Binder design against a Strongyloidea lipid-binding protein

The target is the lipid-binding serum glycoprotein N-terminal domain-containing protein from Strongyloidea.

Target sequence: MNNGVHFSIKGAQFGASIKGRLEIGKKIRIARMSGEIKAKSESVNLDVKLVWNDFKFIPTVNMDSNVRVDFTHHLKPLKFLRKEIQKIVTSKVNSEVAKKITEAIEQQVNPRLQKLKEKMISMGYKEYDMEWTVQNNILRVVVKPKR

Starting binder sequence: MIIREVGDRLEFLFPADDIIKLARALLAFLDYLTDDENLRRFFELMELARRNPDSSVEAEYEFKDDDDDDDVKMRFKFNPKGSVTIDVEQ

Folding the sequences together gives this model.
């Protein structure tokens, strides 16, 4: 990647729980089941590439996690669906994280970059560009004339 | 990463401090330079460095907020040849 920002996280871990509720027989209320769905992953890999082009970042985001789930309390009978639920949760986690990062770049960062470009032009500085580097938790930006 | 319940929703809390720090550094830099007075001052210092190549022109600013842990420092080095190196650190 020639100009832009690239970072990745390998082997990260997470854990989560959510409350679940299932109702059967809504009019007569034959049964209600509640409990927790616990999720965890020991192998989260996140890769983010932001390619710089004329005061815009073009994001490419990939997240790969292997989410495992478990059920507690009255949700324990759902264990027979564990593998299918794990596939669904893993797919949703991977896509939602990638989607939110992409949306943040496109909806928050890029409009500010375009506004900065417009302001620089209005002040008479129209032939400038930026080079980006990330090292040791420092974001370095070099603002320079175009060549 | 920590995922917690918020109402009836699942909320993912990544323990990815490096990503959060980078995102805050980027947004702090952009918020600083998109202010009209800050941008004008930026170019004034750039022109000052061009006119005084034997001098060192640098600026340091702290982008603060309500929390001490969220302070962002920006160091500008205005090079006499017309480029500006900006280091953003949290």
């Amino acid at each position: 990647m020639n100009n832009g920002v690239h970072f990745s996280i390998k082997g990260a871990q997470f854990g989560a729980s959510i409350k679940g509720r299932l109702e059967i027989g809504k009019k007569i209320r034959i049964a209600r089941m509640s409990g927790e769905i616990k999720a965890k992953s020991e192998s989260v890999n996140l890769d983010v590439k932001l390619v710089w082009n004329d005061f815009k970042f073009i994001p490419t985001v990939n997240m790969d996690s292997n989410v495992r789930v478990d059920f507690t309390h009255h949700l324990k009978p759902l264990k027979f669906l564990r593998k299918e639920i794990q596939k669904i949760v893993t797919s949703k986690v991977n896509s939602e994280v990638a989607k939110k990062i992409t949306e943040a770049i496109e909806q928050q960062v890029n409009p500010r970059l375009q506004k900065l470009k417009e302001k620089m032009i209005s002040m008479g500085y129209k032939e400038y560009d930026m080079e980006w580097t990330v090292q040791n938790n420092i974001l370095r930006v070099v603002v320079k004339p175009k060549r | 990463m920590i995922i917690r319940e918020v109402g009836d929703r699942l909320e993912f809390l990544f323990p990815a401090d490096d990503i959060i720090k980078l995102a805050r550094a980027l947004l702090a830099f952009l918020d600083y330079l998109t202010d009209d007075e800050n941008l004008r001052r930026f170019f004034e210092l750039m022109e000052l460095a061009r006119r005084n190549p034997d001098s060192s022109v640098e600026a340091e600013y702290e982008f603060k907020d309500d929390d001490d842990d969220d302070d962002v420092k920006m160091r500008f080095k205005f090079n006499p040849k017309g480029s500006v190196t900006i280091d953003v650190e949290q």

All structures and binding outcomes here are computer predictions, not measurements.

1. The mutant combines F43Y, D87V and V88F. Binder Phe43 packs against target Met120 and Tyr125. On the binder's third strand, Asp87 touches target Ile138 and forms a salt bridge with Arg140, while Val88 shares a backbone hydrogen bond with target Leu139. The mutant complex is likely far looser than the starting one, and no reliable pose emerges. Losing the charge pair or crowding the strand could each contribute.

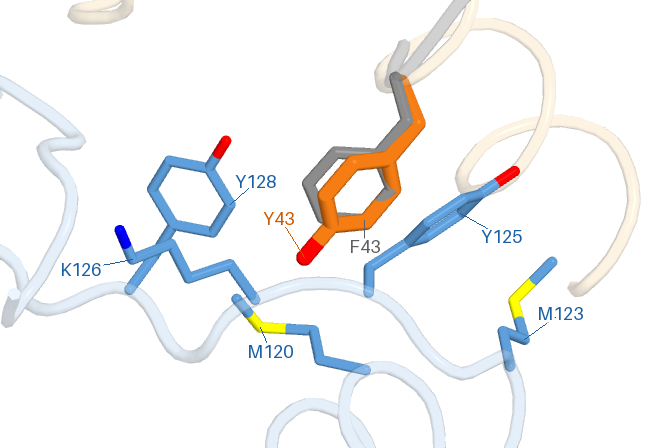
F43Y near target Met120 and Tyr125, with the old side chain gray, the new one orange and target residues blue. These views use one predicted model apiece and draw its polar contacts as dashes; a bond that most other predictions lack is treated as absent in the text.

2. F43I and V88D revisit the binder residues beside target Met120 and Leu139, respectively. Predicted engagement of the target wanes sharply, leaving no trustworthy pose. Isoleucine lacks the ring's reach, and aspartate puts a charge beside a leucine; either may be costly.

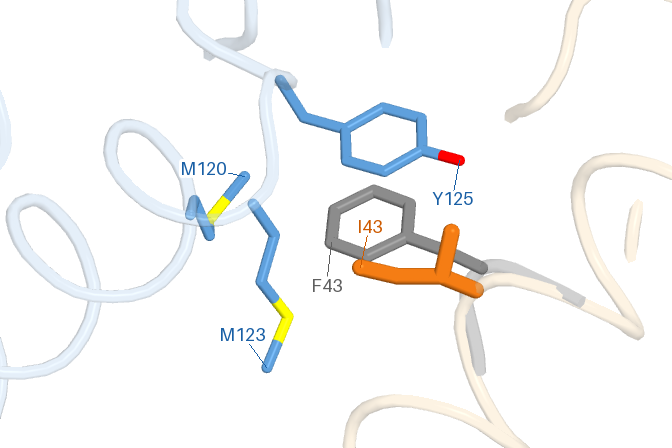
F43I laid onto the earlier pose, near target Met120, Met123 and Tyr125.

3. L22R comes with E47L. Binder Leu22, in the first helix, rests on target Phe7, Val134 and Leu139; Glu47 only grazes target Tyr125. Compared with the best design so far, still the start, the mutant is predicted to bind more weakly. Arg22 keeps Val134 and hydrogen-bonds to the target's Asn136 backbone but gives up Phe7 and Leu139. Leu47 remains marginal, so a charge entering this greasy patch is the likelier cause.

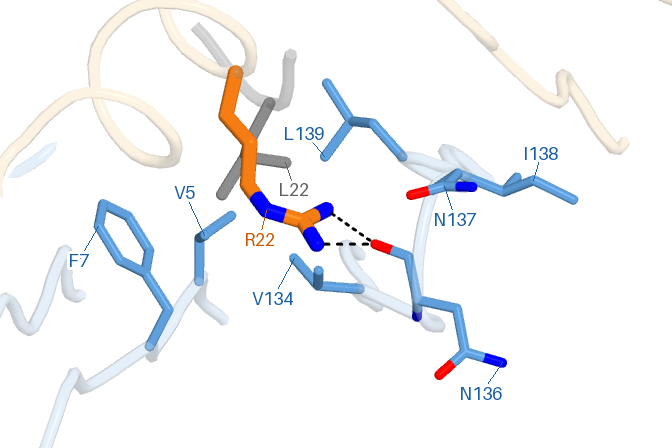
L22R among target Phe7, Val134, Asn136 and Leu139.

4. The swaps are A16K, D36N and I86M. Binder Ala16 brushes target Ile9, Asp36 forms a salt bridge with target Lys119, and Ile86 pairs its backbone with target Val141. The complex is likely much looser than with the best design so far, and its geometry is uncertain. Asparagine removes a charge pair and methionine favors strands less than isoleucine does, but neither swap is tested alone.

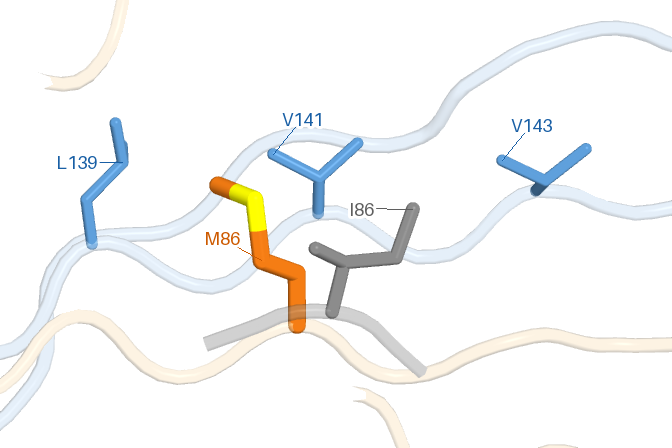
I86M beside target Leu139, Val141 and Val143.

5. A16N and V88I, beside target Ile9 and Leu139, accompany L39V. Binder Leu39, in the second helix, nestles among target Leu116, Lys119, Met120 and Met123. Modelled engagement wanes. Asn16 and Ile88 both add packing against their neighbors, but Val39 merely skims Lys119 and Met123, and some contacts elsewhere disappear. Valine is probably too short to fill the space that leucine occupies.

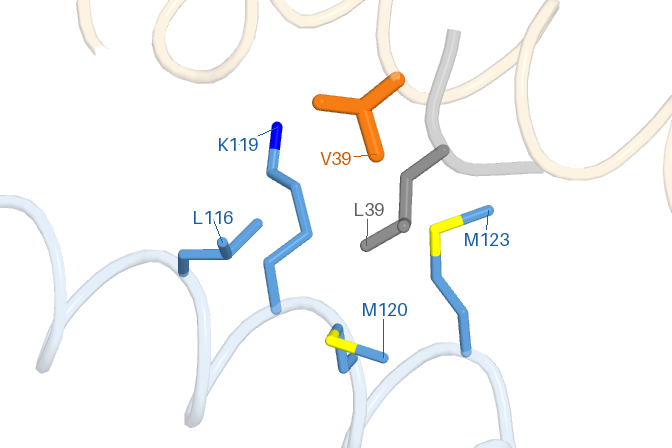
L39V facing target Leu116, Lys119, Met120 and Met123.

6. This mutant carries M1F, F29W and L39Y. Binder Met1 has no lasting target contact, Phe29 lies against target Met130, Trp132 and Val141, and Leu39 sits among Leu116 and its helical neighbors. Against the best design so far, predicted binding is far weaker, with no dependable pose. Both interface positions gain bulk, so crowding is plausible.

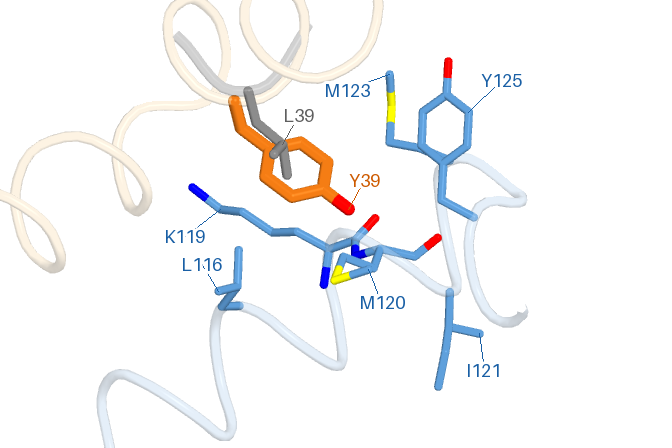
L39Y with target Leu116, Lys119, Met120 and Met123.

7. M46F and E89D alter binder Met46, which touches target Tyr125 and Tyr128, and Glu89, which leans on target Ile138. The resulting complex is likely much looser, and the binder cannot be placed with confidence. A rigid ring may fit the tyrosines less well than flexible methionine, or the shorter aspartate may unsettle the strand.

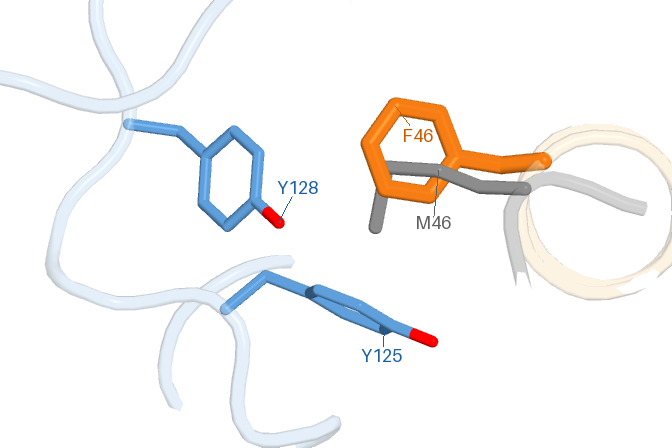
M46F beside target Tyr125 and Tyr128.

8. R50M and Q90L replace binder residues that just reach target Tyr128 and Asn137, respectively. Predicted engagement persists essentially unchanged, and neither swap is kept. Met50 makes no steady contact, while Leu90 gains a backbone hydrogen bond to target Asn137 and packs against it and Ile138. Extra contact at the strand's tip apparently need not bring a net gain.

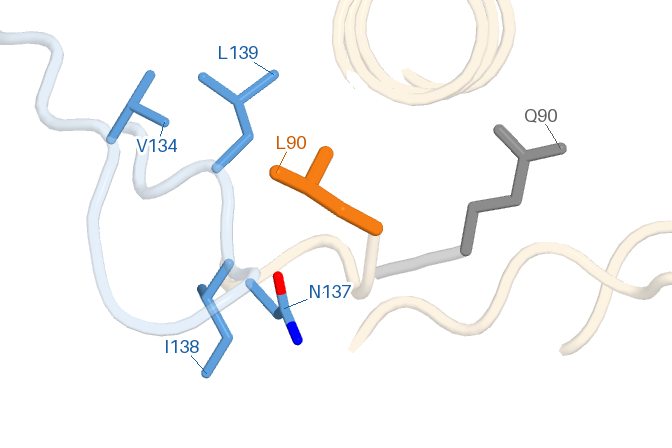
Q90L near target Asn137 and Ile138.

9. L27I joins L39Y. Binder Leu27 lightly touches target Val109 and Arg112, while Leu39 fills the space by target Leu116 and Met120. Relative to the best design so far, the mutant is expected to bind far more weakly and has no reliable pose. Both Tyr39 mutants fare badly, as does the Val39 mutant to a lesser degree. This suggests a leucine-sized site, although other swaps are always present.

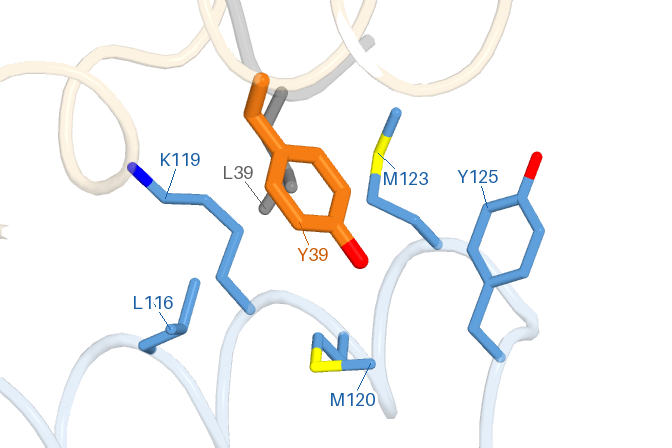
L39Y near target Leu116, Met120, Met123 and Tyr125.

10. L22Y, F29L and D31E all fall in the first helix. Binder Leu22 contacts target Phe7, Val134 and Leu139, Phe29 contacts target Met130, Trp132 and Val141, and Asp31 forms a salt bridge with target Arg112. The complex is likely no different in strength, so the start remains the best design so far. Tyr22 touches Val134 and Asn137 and hydrogen-bonds to the latter's backbone, Leu29 retains only Trp132, and Glu31 loses the bridge. Uncharged tyrosine may suit position 22 better than arginine does.

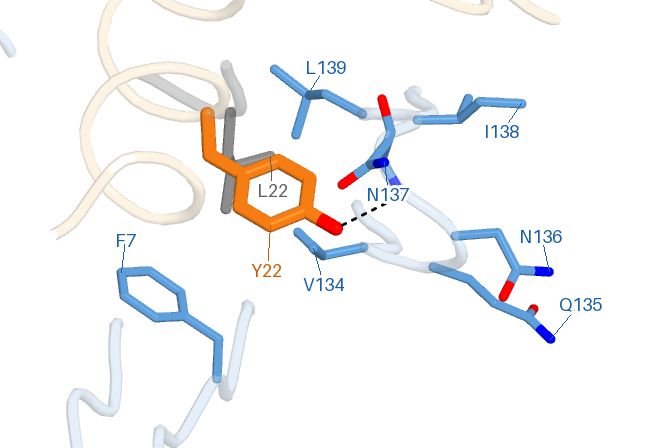
L22Y among target Phe7, Val134, Asn137 and Leu139.

11. The mutant bears R4H, I19F and V88I. Binder Arg4 has no steady contact, Ile19 packs against target Phe7 and Ile9, and Val88 pairs with the target's Leu139 backbone. Predicted engagement intensifies, and all three swaps pass into the new best design so far. His4 stays free. Phe19 keeps Phe7 and reaches target Val48 and Ile101, while Ile88 adds packing against Leu139. Fuller hydrophobic packing probably helps, though credit cannot be divided, and V88I also appears in the weaker mutant 5.

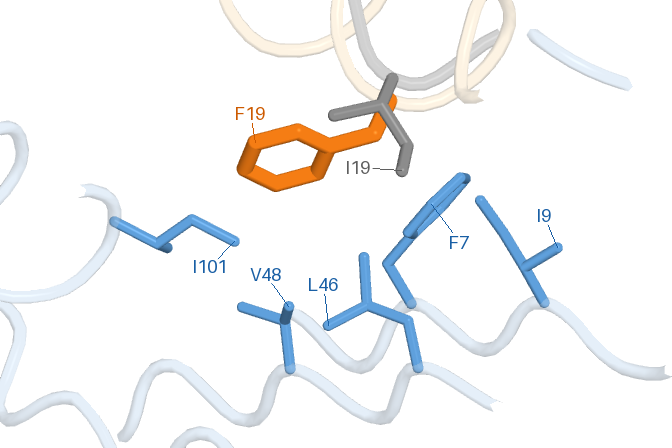
I19F among target Phe7, Ile9, Val48 and Ile101.

12. D65L changes a binder loop residue with no stable target contact, and V84A trims one whose backbone hydrogen-bonds to target Val143. The mutant and the best design so far are predicted to bind about equally, and the swaps are dropped. Leu65 stays out of contact, and Ala84 preserves the bond, which needs only main-chain atoms.

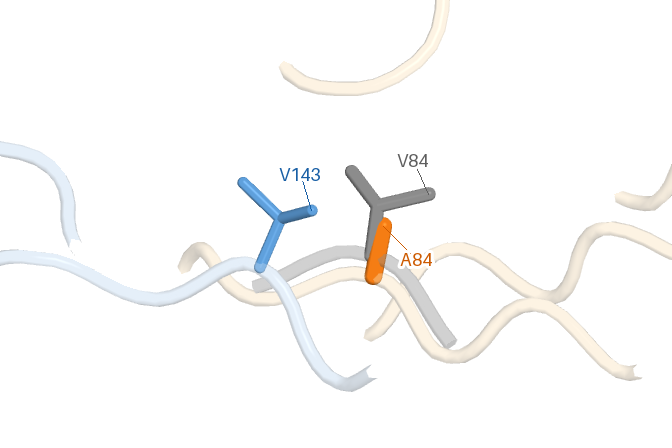
V84A opposite target Val143.

13. L26R is paired with F29L. Binder Leu26 packs against target Val109, Trp132 and Leu139, and Phe29 against target Trp132 and Val141. The complex is likely about as tight as before, so neither swap is adopted. The pose shifts: Arg26 lies against target Val5 and Phe7, Leu29 keeps Val141, and binder Leu27 and Leu30 pick up target Phe57. Rearrangement may compensate, so the original site need not welcome a charge.

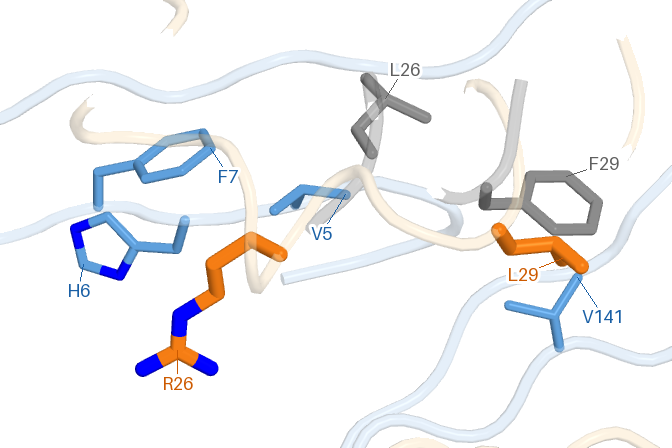
L26R and F29L, with the old binder laid onto the new pose, near target Val5, Phe7 and Val141.

14. The swaps are I3Y, E47R and I88Q. Binder Ile3 lacks a steady contact, Glu47 grazes target Tyr125, and Ile88 meets target Leu139 through both backbone and side chain. Computed engagement falls steeply, and no credible pose remains. Phenylalanine, aspartate and glutamine at position 88 all occur in much weaker mutants, suggesting a preference for a branched aliphatic residue, though none is tested alone.

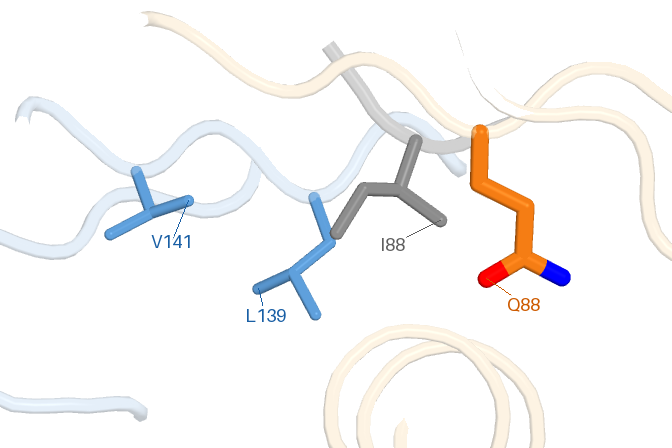
I88Q laid onto the earlier pose, beside target Leu139 and Val141.

15. D17R and A23L change two first-helix binder residues, neither in steady contact with the target. Compared with the best design so far, the mutant is predicted to bind more tightly, and both swaps are carried forward. Arg17 remains free, Leu23 lightly touches target Ala104, Ile105 and Val109, and binder Pro15 gains target Val44. Leucine may extend the hydrophobic face, but such faint contacts do not fully explain the gain.

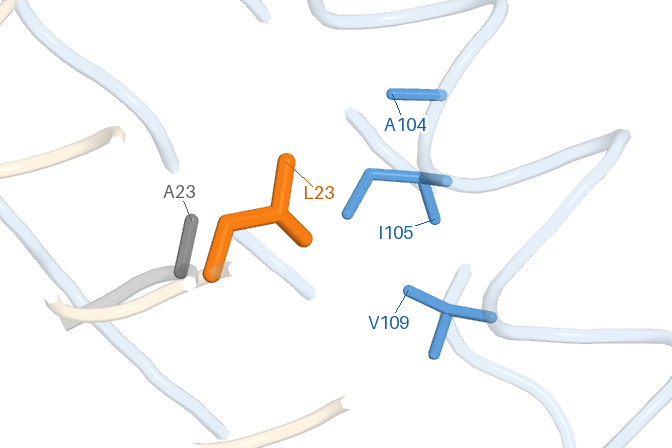
A23L facing target Ala104, Ile105 and Val109.

16. I2E, R9P and E47K come together. Binder Ile2 brushes target Glu23 and Gly25, Arg9 brushes target Ile18, and Glu47 now has no steady partner. The complex is likely no tighter or looser, and the best design so far stands. Glu2 skims target Leu22 and Glu23, Pro9 loses contact, and Lys47 hydrogen-bonds to target Tyr125. These peripheral positions seem to contribute little.

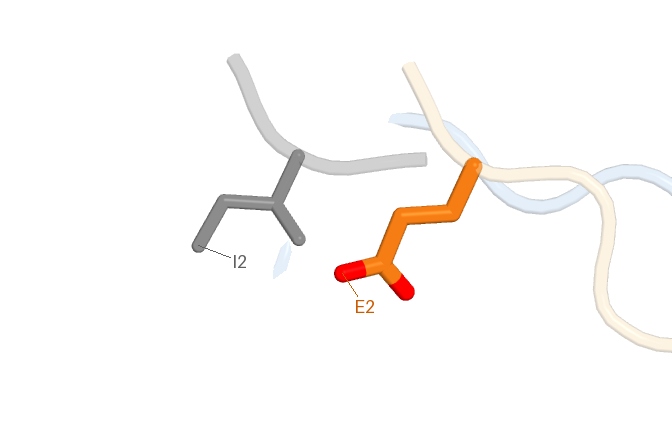
I2E, with the old binder laid onto the new pose and no target residue close enough to draw.

17. P15Q accompanies V84A. Binder Pro15 rests on target Val44, and Val84 pairs with the target's Val143 backbone. Predicted engagement holds about level, and the swaps are set aside. Gln15 only grazes target Gln13, while Ala84 again keeps its hydrogen bond. Neither original side chain appears essential.

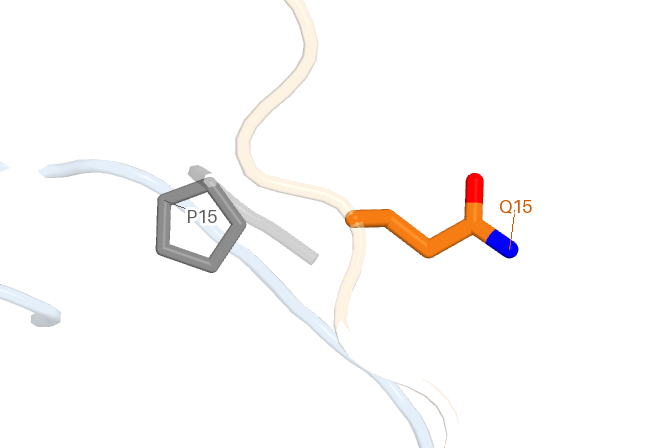
P15Q, with the old binder laid onto the new pose and no target residue close enough to draw.

18. The mutant combines I3L, P15Q and D18Q. Binder Ile3, Pro15 and Asp18 touch target Leu22, Val44 and Phe7, respectively. It is predicted to bind about as well as the best design so far, which is retained. Leu3 moves to target Ile85, Gln15 moves to target Ala12, and Gln18 stays on Phe7. The binder's N-terminal region seems able to trade partners at little cost.

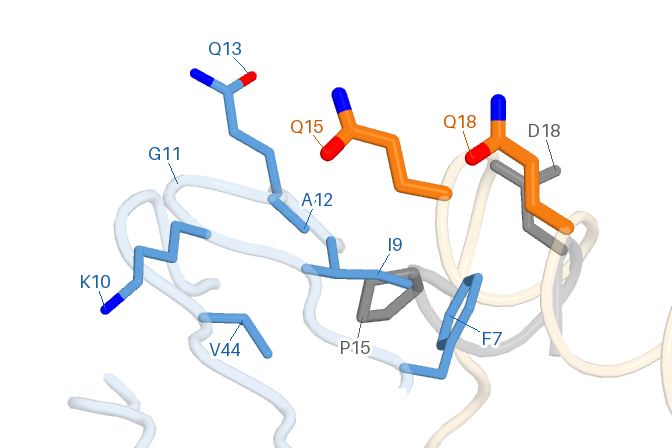
P15Q and D18Q near target Phe7, Ala12 and Val44.

19. The swaps are H4Y, L33Y and D87Q. Binder His4 brushes target Glu23, Leu33 packs against target Leu116, and Asp87 touches target Ile138 and forms the salt bridge with Arg140. The complex is likely far looser than with the best design so far. Tyr4 has no steady contact, Tyr33 stays on Leu116, and Gln87 touches both old partners without the bridge. Mutant 1 also removes this charge and fares badly, making it a suspect, although tyrosine's bulk at 33 may matter too.

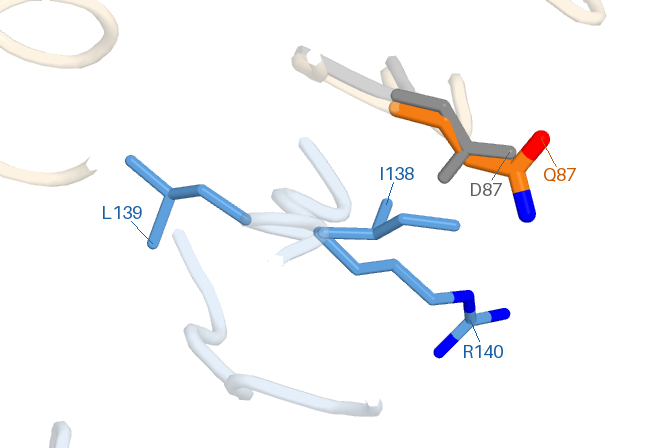
D87Q beside target Ile138, Leu139 and Arg140.

The best design overall is mutant 15, which carries R4H, D17R, I19F, A23L and V88I. It is predicted to bind more tightly than the start, through a confidently modelled interface.

Final binder sequence: MIIHEVGDRLEFLFPARDFIKLLRALLAFLDYLTDDENLRRFFELMELARRNPDSSVEAEYEFKDDDDDDDVKMRFKFNPKGSVTIDIEQ

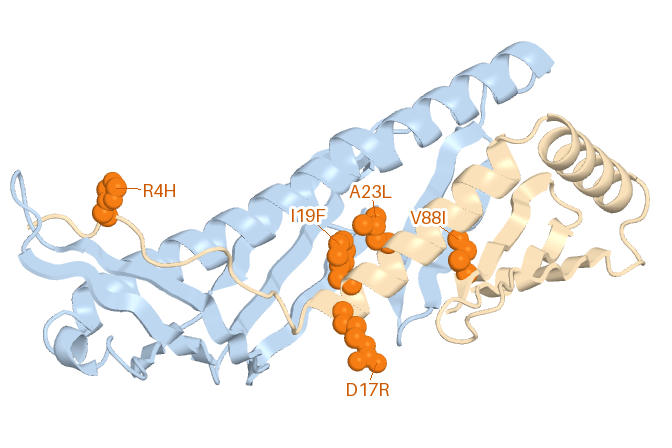
The final complex, with the target pale blue, the binder pale orange and side chains that differ from the start as orange spheres.

The predictions favor two hydrophobic helices plus a strand that pairs with the target's own. In the first helix, they favor phenylalanine at binder position 19, reaching target Phe7, Val48 and Ile101, an uncharged residue at 22, and leucine at 23. Binder Leu26, Leu27, Phe29, Leu30 and Leu33 continue that face across target Trp132 and the helix from Val109 to Leu116. In the second helix, the favored set is Leu39, Phe43 and Met46, covering target Met120, Met123, Tyr125 and Tyr128, with Asp36 opposite target Lys119.

Along the strand, binder positions 84, 86 and 88 hydrogen-bond to the backbone of target Val143, Val141 and Leu139. Alanine suffices at 84, but the predictions favor isoleucine at 86, isoleucine or valine at 88, and an acid at 87 for target Arg140. They argue against shrinking or enlarging Leu39, placing arginine at 22, adding bulk at 29, 33 or 46, neutralizing Asp36 or Asp87, and putting polar or aromatic residues at 88. Since every mutant combines swaps, these preferences remain inferences.